Biochemist: The target is a phage head-tail adaptor from Enterococcus, and the binder is a 72-residue minibinder.

Target sequence: MPIIKNVNELTERIAFKKMERVKDEDGQMVESEVTVFECWANVRSQLLKDVLASIGTVLEGTLTFIIRYDQDYELTNDMKVAWKNKSYKIISINEGTAYKDFTTIIAKLIS

Starting binder sequence: SKEELRRSIAATKRAIAFVRGKEAETRRLIARLERQGEEYEAAFSAAVLEEEQMMRGFLQKLLRELQEELAQ

In silico complex, binder last:
């Protein structure tokens, strides 16, 4: 029964956001978040939680996002990830070399 | 203090060992999935292994920094 062991683990919707500088009504430069693209992700925290129990708060608020490798957009470390009304700063992006099916992103909660 | 550094070093070593155990489990899972012809699940598990390897790398870097600080 493959549905009980769900092989499609990309069940969470996330958004990648980038800060852009725009002028406000008063002509002053302000930063504004713009969504670059959205995708399905697997959101993982169990490894990080287990390590956090060993070394304290250095990894607090850190999650892993696994997404499909073949996105149309180039991911960069200056982007943020929005998930469930929270924003995460990207720490690391790894595009995997063996299978080329998935990209792994480690990110830390901003607020 | 040097006592705080020694505690941090010990905790980091335990975390590294824990993550190495997770890597071994994931490698065994990948090998099993490949034998079963489960290519998609094997590829996903390889992404999980990459997460584990990235975490171990972070911890090993932290360990080196703590050891260097203690050696001062």
């Amino acid at each position: 029964m493959p549905i009980i062991k769900n092989v499609n683990e990309l069940t969470e919707r996330i958004a990648f956001k980038k800060m852009e500088r725009v002028k406000d009504e008063d002509g002053q430069m302000v930063e504004s978040e713009v969504t670059v693209f959205e995708c399905w992700a697997n959101v993982r925290s169990q490894l990080l939680k287990d390590v956090l129990a060993s070394i304290g708060t250095v990894l607090e608020g850190t999650l892993t996002f696994i997404i499909r490798y073949d996105q149309d957009y180039e991911l960069t470390n200056d982007m943020k990830v929005a998930w469930k009304n929270k924003s995460y700063k990207i720490i690391s992006i790894n595009e995997g070399t063996a299978y080329k099916d998935f990209t792994t992103i480690i990110a830390k909660l901003i607020s | 203090s040097k006592e705080e550094l020694r505690r941090s070093i010990a905790a980091t070593k335990r975390a590294i060992a824990f993550v190495r155990g997770k890597e071994a489990e994931t490698r065994r899972l990948i090998a099993r999935l490949e034998r079963q012809g489960e290519e998609y699940e094997a590829a996903f598990s390889a992404a999980v292994l990459e997460e584990e390897q990235m975490m171990r790398g972070f911890l090993q870097k932290l360990l080196r920094e703590l050891q260097e600080e203690l050696a001062q």

What does the site look like?

Structural biologist: It spans strands carrying target residues such as R44, T64, I66, F102 and I106, a helix carrying L47, L48 and V51, and loops that include Y99 and D101. The binder meets it mainly through its second helix. Every structure and effect I describe comes from computational prediction, and none has been confirmed by experiment.

Biochemist: Take the start as our working design. Binder E41, on the second helix, rests against target V7. What does E41K do?

Structural biologist: Predicted affinity stays about the same. The lysine only grazes target E9, so the reversed charge apparently finds no firm partner. We keep E41.

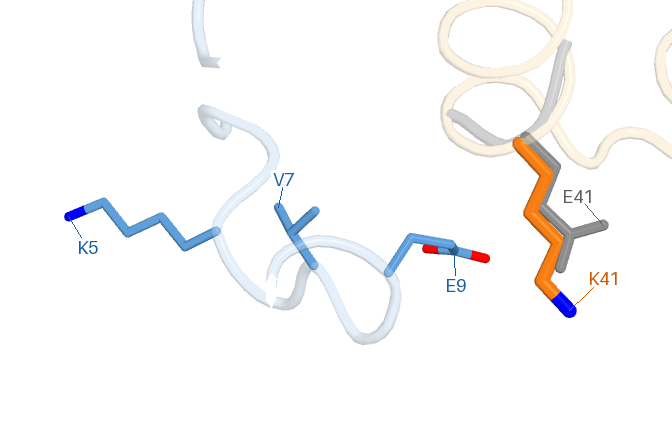
E41K beside target K5, V7 and E9, with the old side chain in gray, the new one in orange and target residues in blue. Throughout, dashed lines are the polar contacts of just the one model drawn; some don't hold up in repeat predictions, and the text doesn't count them.

Biochemist: Binder A43, on the same helix, sits against target Y99, D101 and F102. What about A43W?

Structural biologist: That change is expected to reduce affinity, so it is dropped. The tryptophan cannot be placed reliably, which leaves its contacts unknown. My inference is that its double ring needs more room than those target residues leave.

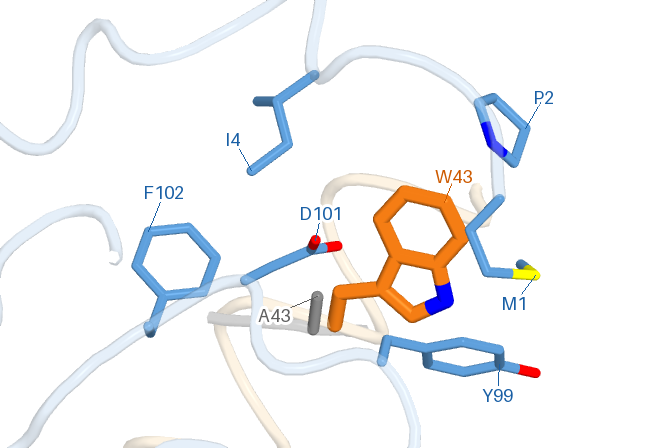
A43W with target Y99, D101 and F102, along with M1, P2 and I4.

Biochemist: And A43G, which takes the methyl group away from those same neighbours?

Structural biologist: The modelled interaction is about as strong as before. Glycine hardly reaches them. Elsewhere, binder F18 and V19 pick up target L48 and binder E50 hydrogen-bonds to the backbone of target T97, while some packing against target E9 and L47 is lost. Smallness seems to matter more here than the methyl itself. Alanine stays.

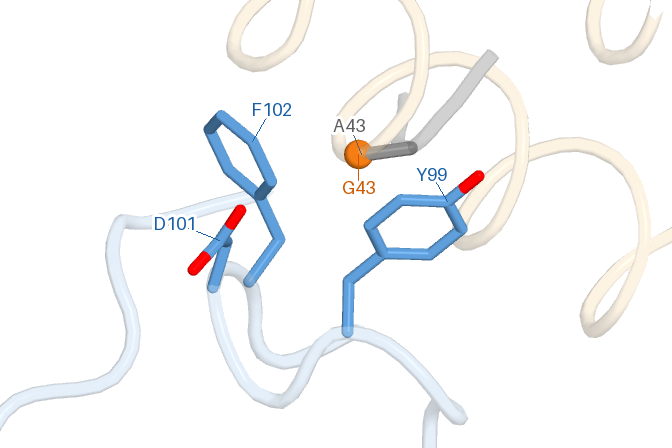
A43G with target Y99, D101 and F102.

Biochemist: A turn along, binder A47 lies against target I66 and F102, and its backbone hydrogen-bonds to target T104. How does A47L fare?

Structural biologist: The modelled interaction gets much weaker, and we keep alanine. There is no dependable placement for the leucine. The helix probably lies so close to the target's strands here that a larger side chain would push the two apart.

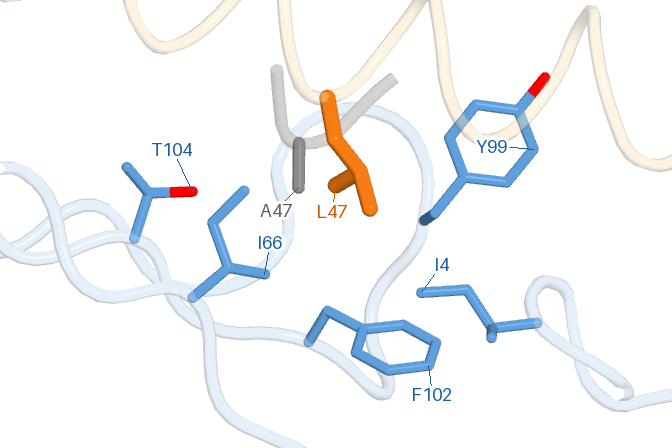
A47L among target I66, Y99, F102 and T104.

Biochemist: On the binder's first helix, R14 has no consistent contact with the target. What happens with R14M?

Structural biologist: Little changes in predicted affinity, and the variant is set aside. Methionine finds no lasting partner either. Binder E50 gains contacts with target G96 and T97, and binder M55 loses target L47, with no evident net effect.

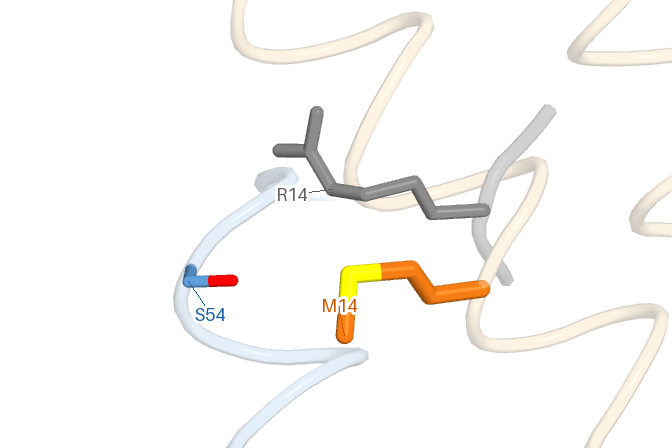
R14M shown with target S54.

Biochemist: Binder F18, also on the first helix, leans on target D50. What does F18L give?

Structural biologist: It is expected to leave affinity much as it is. Leucine still meets target D50, while binder K22 gains a salt bridge to that aspartate and a contact with target L47. The aromatic ring looks dispensable, but the working design retains it.

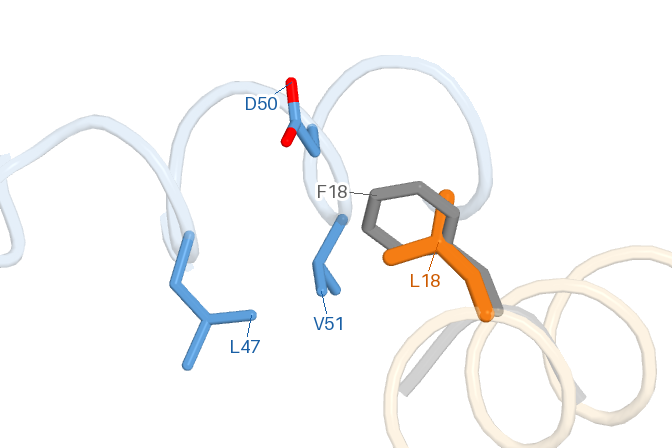
F18L with target L47, D50 and V51.

Biochemist: Back on the second helix, binder E51 forms a salt bridge with target R44, hydrogen-bonds to target T64, and touches both that threonine and target L47. What about E51Q?

Structural biologist: The modelled interaction holds roughly steady. Of those contacts, glutamine keeps only the packing against target T64. That suggests the salt bridge is not essential when a polar side chain of similar length takes the place. We continue with glutamate.

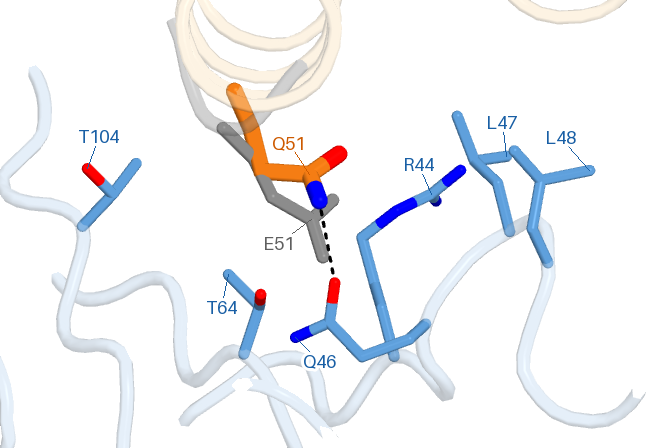
E51Q with target R44, L47, T64 and their neighbours.

Biochemist: Binder M55, a turn further on, reaches target L47, L48, V51 and L59. How does M55V compare?

Structural biologist: It is expected to enhance affinity greatly, and it enters the working design. Valine touches just target L47 in this variant. Elsewhere, binder Y40 gains a hydrogen bond to target E9, though binder E41 also comes near that like charge. A compact side chain may let the helix settle more comfortably, and valine has less flexibility to lose on binding than methionine. The contacts alone don't explain so large a gain.

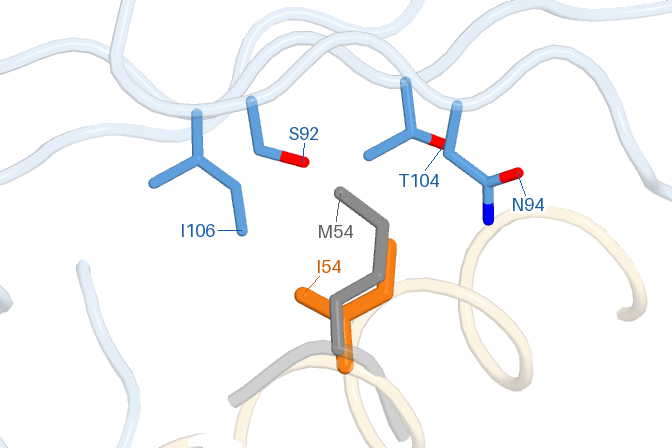
M54I with target S92, N94, T104 and I106.

Biochemist: Before building on that, consider its neighbour in the starting design, with M55 still present. Binder M54 lies against target N94 and I106. What does M54I do there?

Structural biologist: Predicted affinity is about level with the start. Isoleucine keeps both contacts, while binder F18 and K22 gain target L48 and L47, respectively. Another nonpolar side chain of similar size seems able to do the same job. Of these two neighbouring changes, only M55V is carried forward.

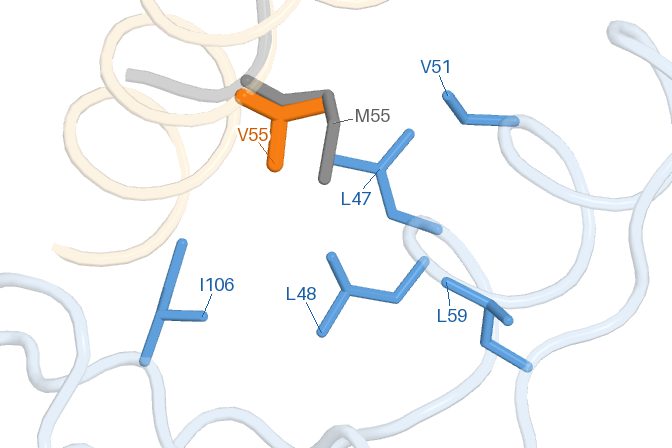
M55V with target L47, L48, V51, L59 and I106.

Biochemist: Now work from the design with V55. Binder E39, on the second helix, has no regular target partner. What does E39R do?

Structural biologist: No real shift in affinity is expected, so E39 remains. Arginine forms a salt bridge with target D101, while the hydrogen bond from binder Y40 to target E9 disappears. Charge pairs near water often add little, because each partner is already well solvated, and that may apply here.

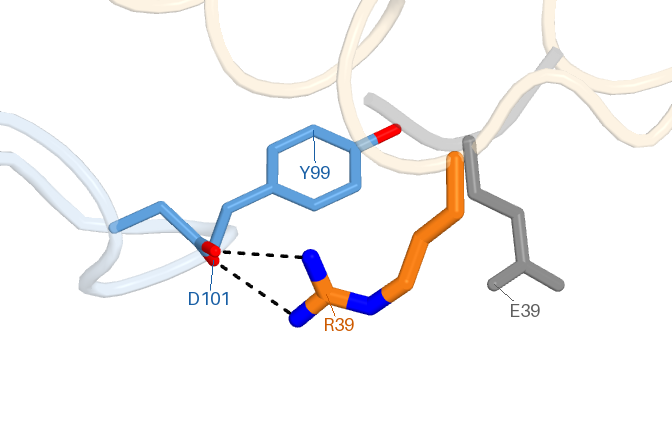
E39R with target Y99 and D101.

Biochemist: What about E51D, shortening the binder glutamate that meets target R44, L47 and T64?

Structural biologist: The modelled interaction gets weaker, and the change is left out. Aspartate still touches and hydrogen-bonds to target T64 but loses R44 and L47, and several contacts shift elsewhere. Since glutamine is tolerated without the salt bridge, I infer that side-chain length matters more than negative charge, although that comparison comes from the design with M55.

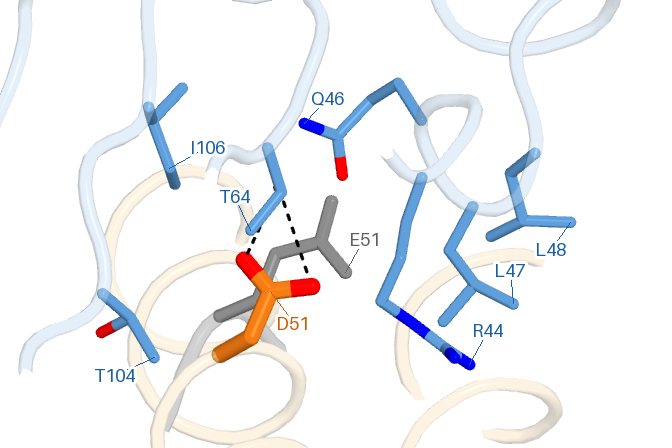
E51D with target R44, L47, T64 and surrounding residues.

Biochemist: Next door, binder E50 touches target N94 and hydrogen-bonds to target T104 and the backbone of target T97. How does E50A turn out?

Structural biologist: The modelled interaction gets stronger, so the working design becomes E50A/M55V. Alanine keeps the contact with target N94 and gives up the hydrogen bonds. Tucking a carboxylate into an interface means stripping water from it, and those bonds may not have repaid that cost.

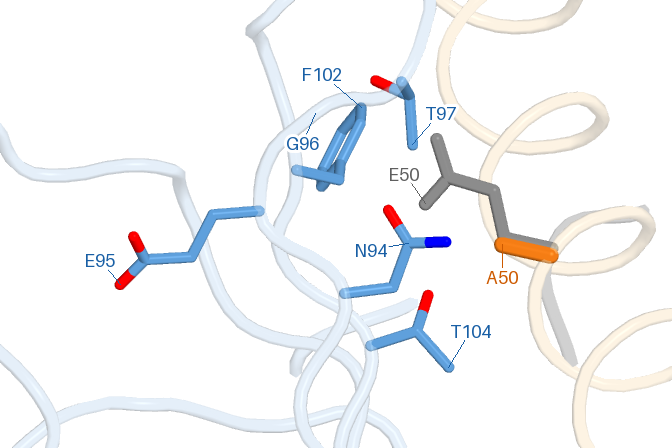
E50A with target N94, G96, T97, F102 and T104.

Biochemist: Binder Y40, early in the second helix, rests on target F102. What follows from Y40I?

Structural biologist: Expected affinity is essentially unchanged. Isoleucine lies against target K5 and V7 instead, apparently trading one patch of contact for a comparable one. Tyrosine is retained.

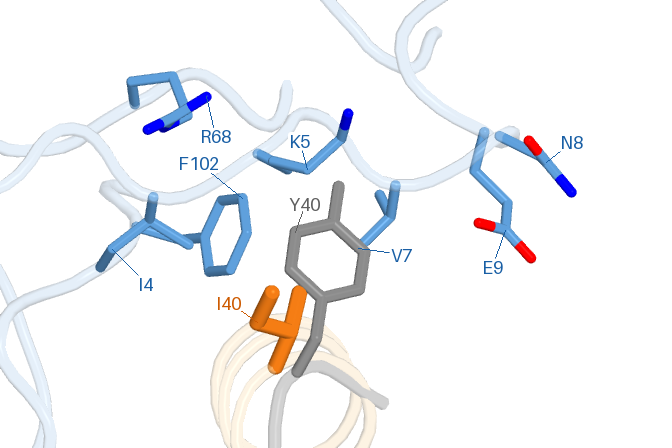
Y40I with target K5, V7, E9, F102 and nearby residues.

Biochemist: Binder A47 still faces target I66 and F102, with its backbone bonded to target T104. What does A47L do in this working design?

Structural biologist: It is expected to reduce affinity sharply here too, and again the leucine's position is uncertain. Having smaller residues at binder positions 50 and 55 does not seem to make room for it. A47 stays.

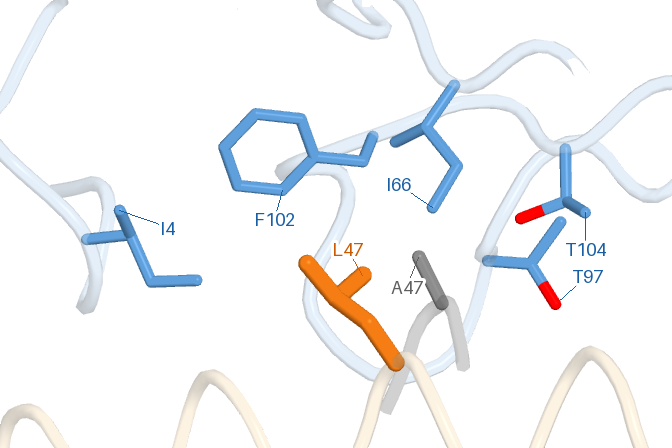
A47L with target I4, I66, T97, F102 and T104.

Biochemist: Binder T12, on the first helix, just brushes target I55. And T12I?

Structural biologist: The modelled interaction is neither clearly stronger nor weaker. Isoleucine does settle against target I55, but this nonpolar contact may be too peripheral to count for much. The change is not adopted.

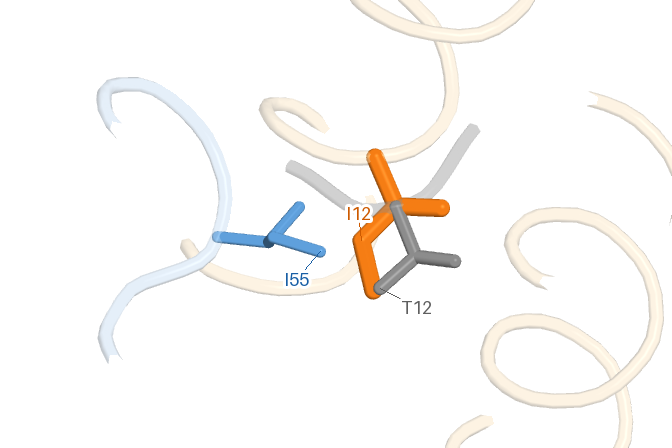
T12I beside target I55.

Biochemist: Consider E51F, which puts an aromatic ring where the binder's glutamate meets target R44, L47 and T64.

Structural biologist: That is expected to reduce affinity by a wide margin, so glutamate stays. The ring contacts target L47, L48, T64 and T104, but offers no salt bridge or hydrogen bond. Binder A50 also loses target N94, and binder M54 loses target I93. A rigid, bulky group probably suits this partly polar spot poorly and disturbs the packing beside it.

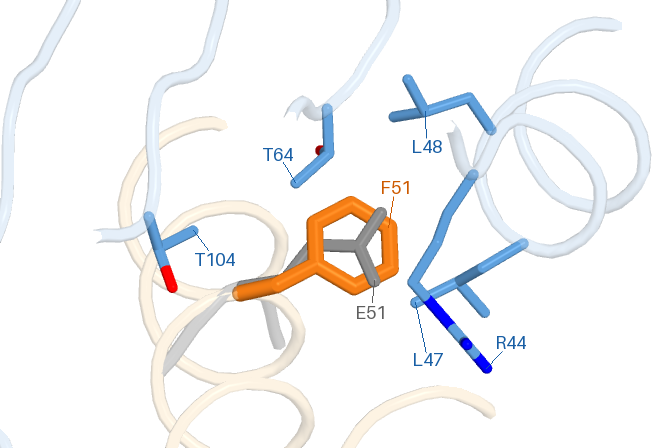
E51F with target R44, L47, L48, T64 and T104.

Biochemist: Binder M54 now lies across target S92, I93, N94, T104 and I106. What is the effect of M54H?

Structural biologist: The modelled interaction becomes far weaker, and we keep methionine. Histidine hydrogen-bonds to target S92 but retains packing only with I106, and binder A50 loses target N94. Given that isoleucine is tolerated in the starting design, this position seems to need an aliphatic side chain, which a flat polar ring replaces badly.

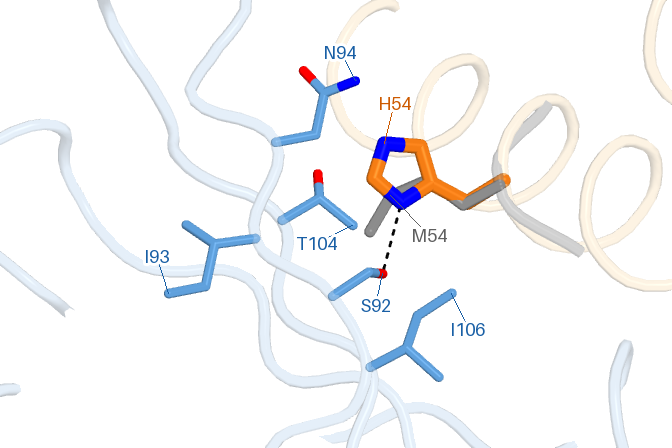
M54H with target S92, I93, N94, T104 and I106.

Biochemist: Further down the second helix, binder L62 touches target V58. How about L62R?

Structural biologist: This variant is expected to enhance affinity, and it becomes the working design. Arginine has no persistent contact with the target, so the contacts don't explain the gain. A water-friendly residue may suit this edge of the interface, but that is conjecture.

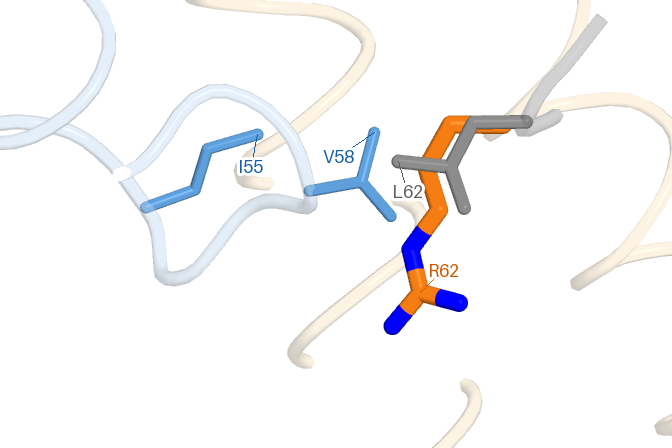
L62R with target I55 and V58.

Biochemist: Binder L29, on the first helix, makes no sustained target contact. What does L29M do?

Structural biologist: Predicted affinity hardly moves, and leucine stays. Methionine does not engage the target either. Hydrogen bonds appear from binder Y40 to the backbone of target N8 and from binder E41 to target N6 and N8, without apparent benefit.

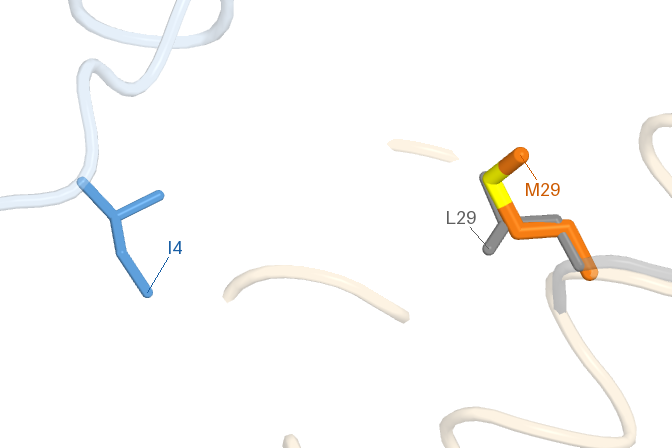
L29M shown with target I4.

Biochemist: Which design comes out best overall?

Structural biologist: The one carrying E50A/M55V/L62R. Its modelled interaction is much stronger than that of the start, and its interface is predicted with confidence.

Its sequence is: SKEELRRSIAATKRAIAFVRGKEAETRRLIARLERQGEEYEAAFSAAVLAEEQMVRGFLQKRLRELQEELAQ

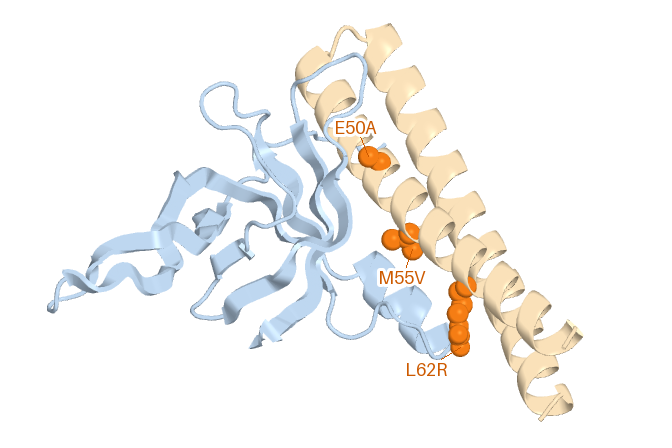
The whole final complex, with the target in pale blue, the binder in pale orange and the side chains that differ from the start as orange spheres.

Biochemist: So what does this target want from a binder?

Structural biologist: The predictions favor a helix lying close against the target's strands. Binder F44 covers target I66 and F102, and binder F58 meets target L59, I91 and I106, although no variant tests either ring. Binder positions 43 and 47 do best small, with alanine or glycine at 43 and alanine at 47. Alanine is also preferred to glutamate at 50.

At binder position 51, facing target R44 and T64, they favor a polar side chain as long as glutamate or glutamine. Binder position 54 suits methionine or isoleucine against target N94 and I106, while 55 suits a compact valine beside target L47 and L48. Arginine is favored over leucine at binder position 62, for reasons that remain unclear.

They argue against bulk at binder positions 43 and 47, aspartate or phenylalanine at 51, and histidine at 54. Extra contacts around the rim bring little predicted affinity, so the fit along the middle of the helix deserves attention first.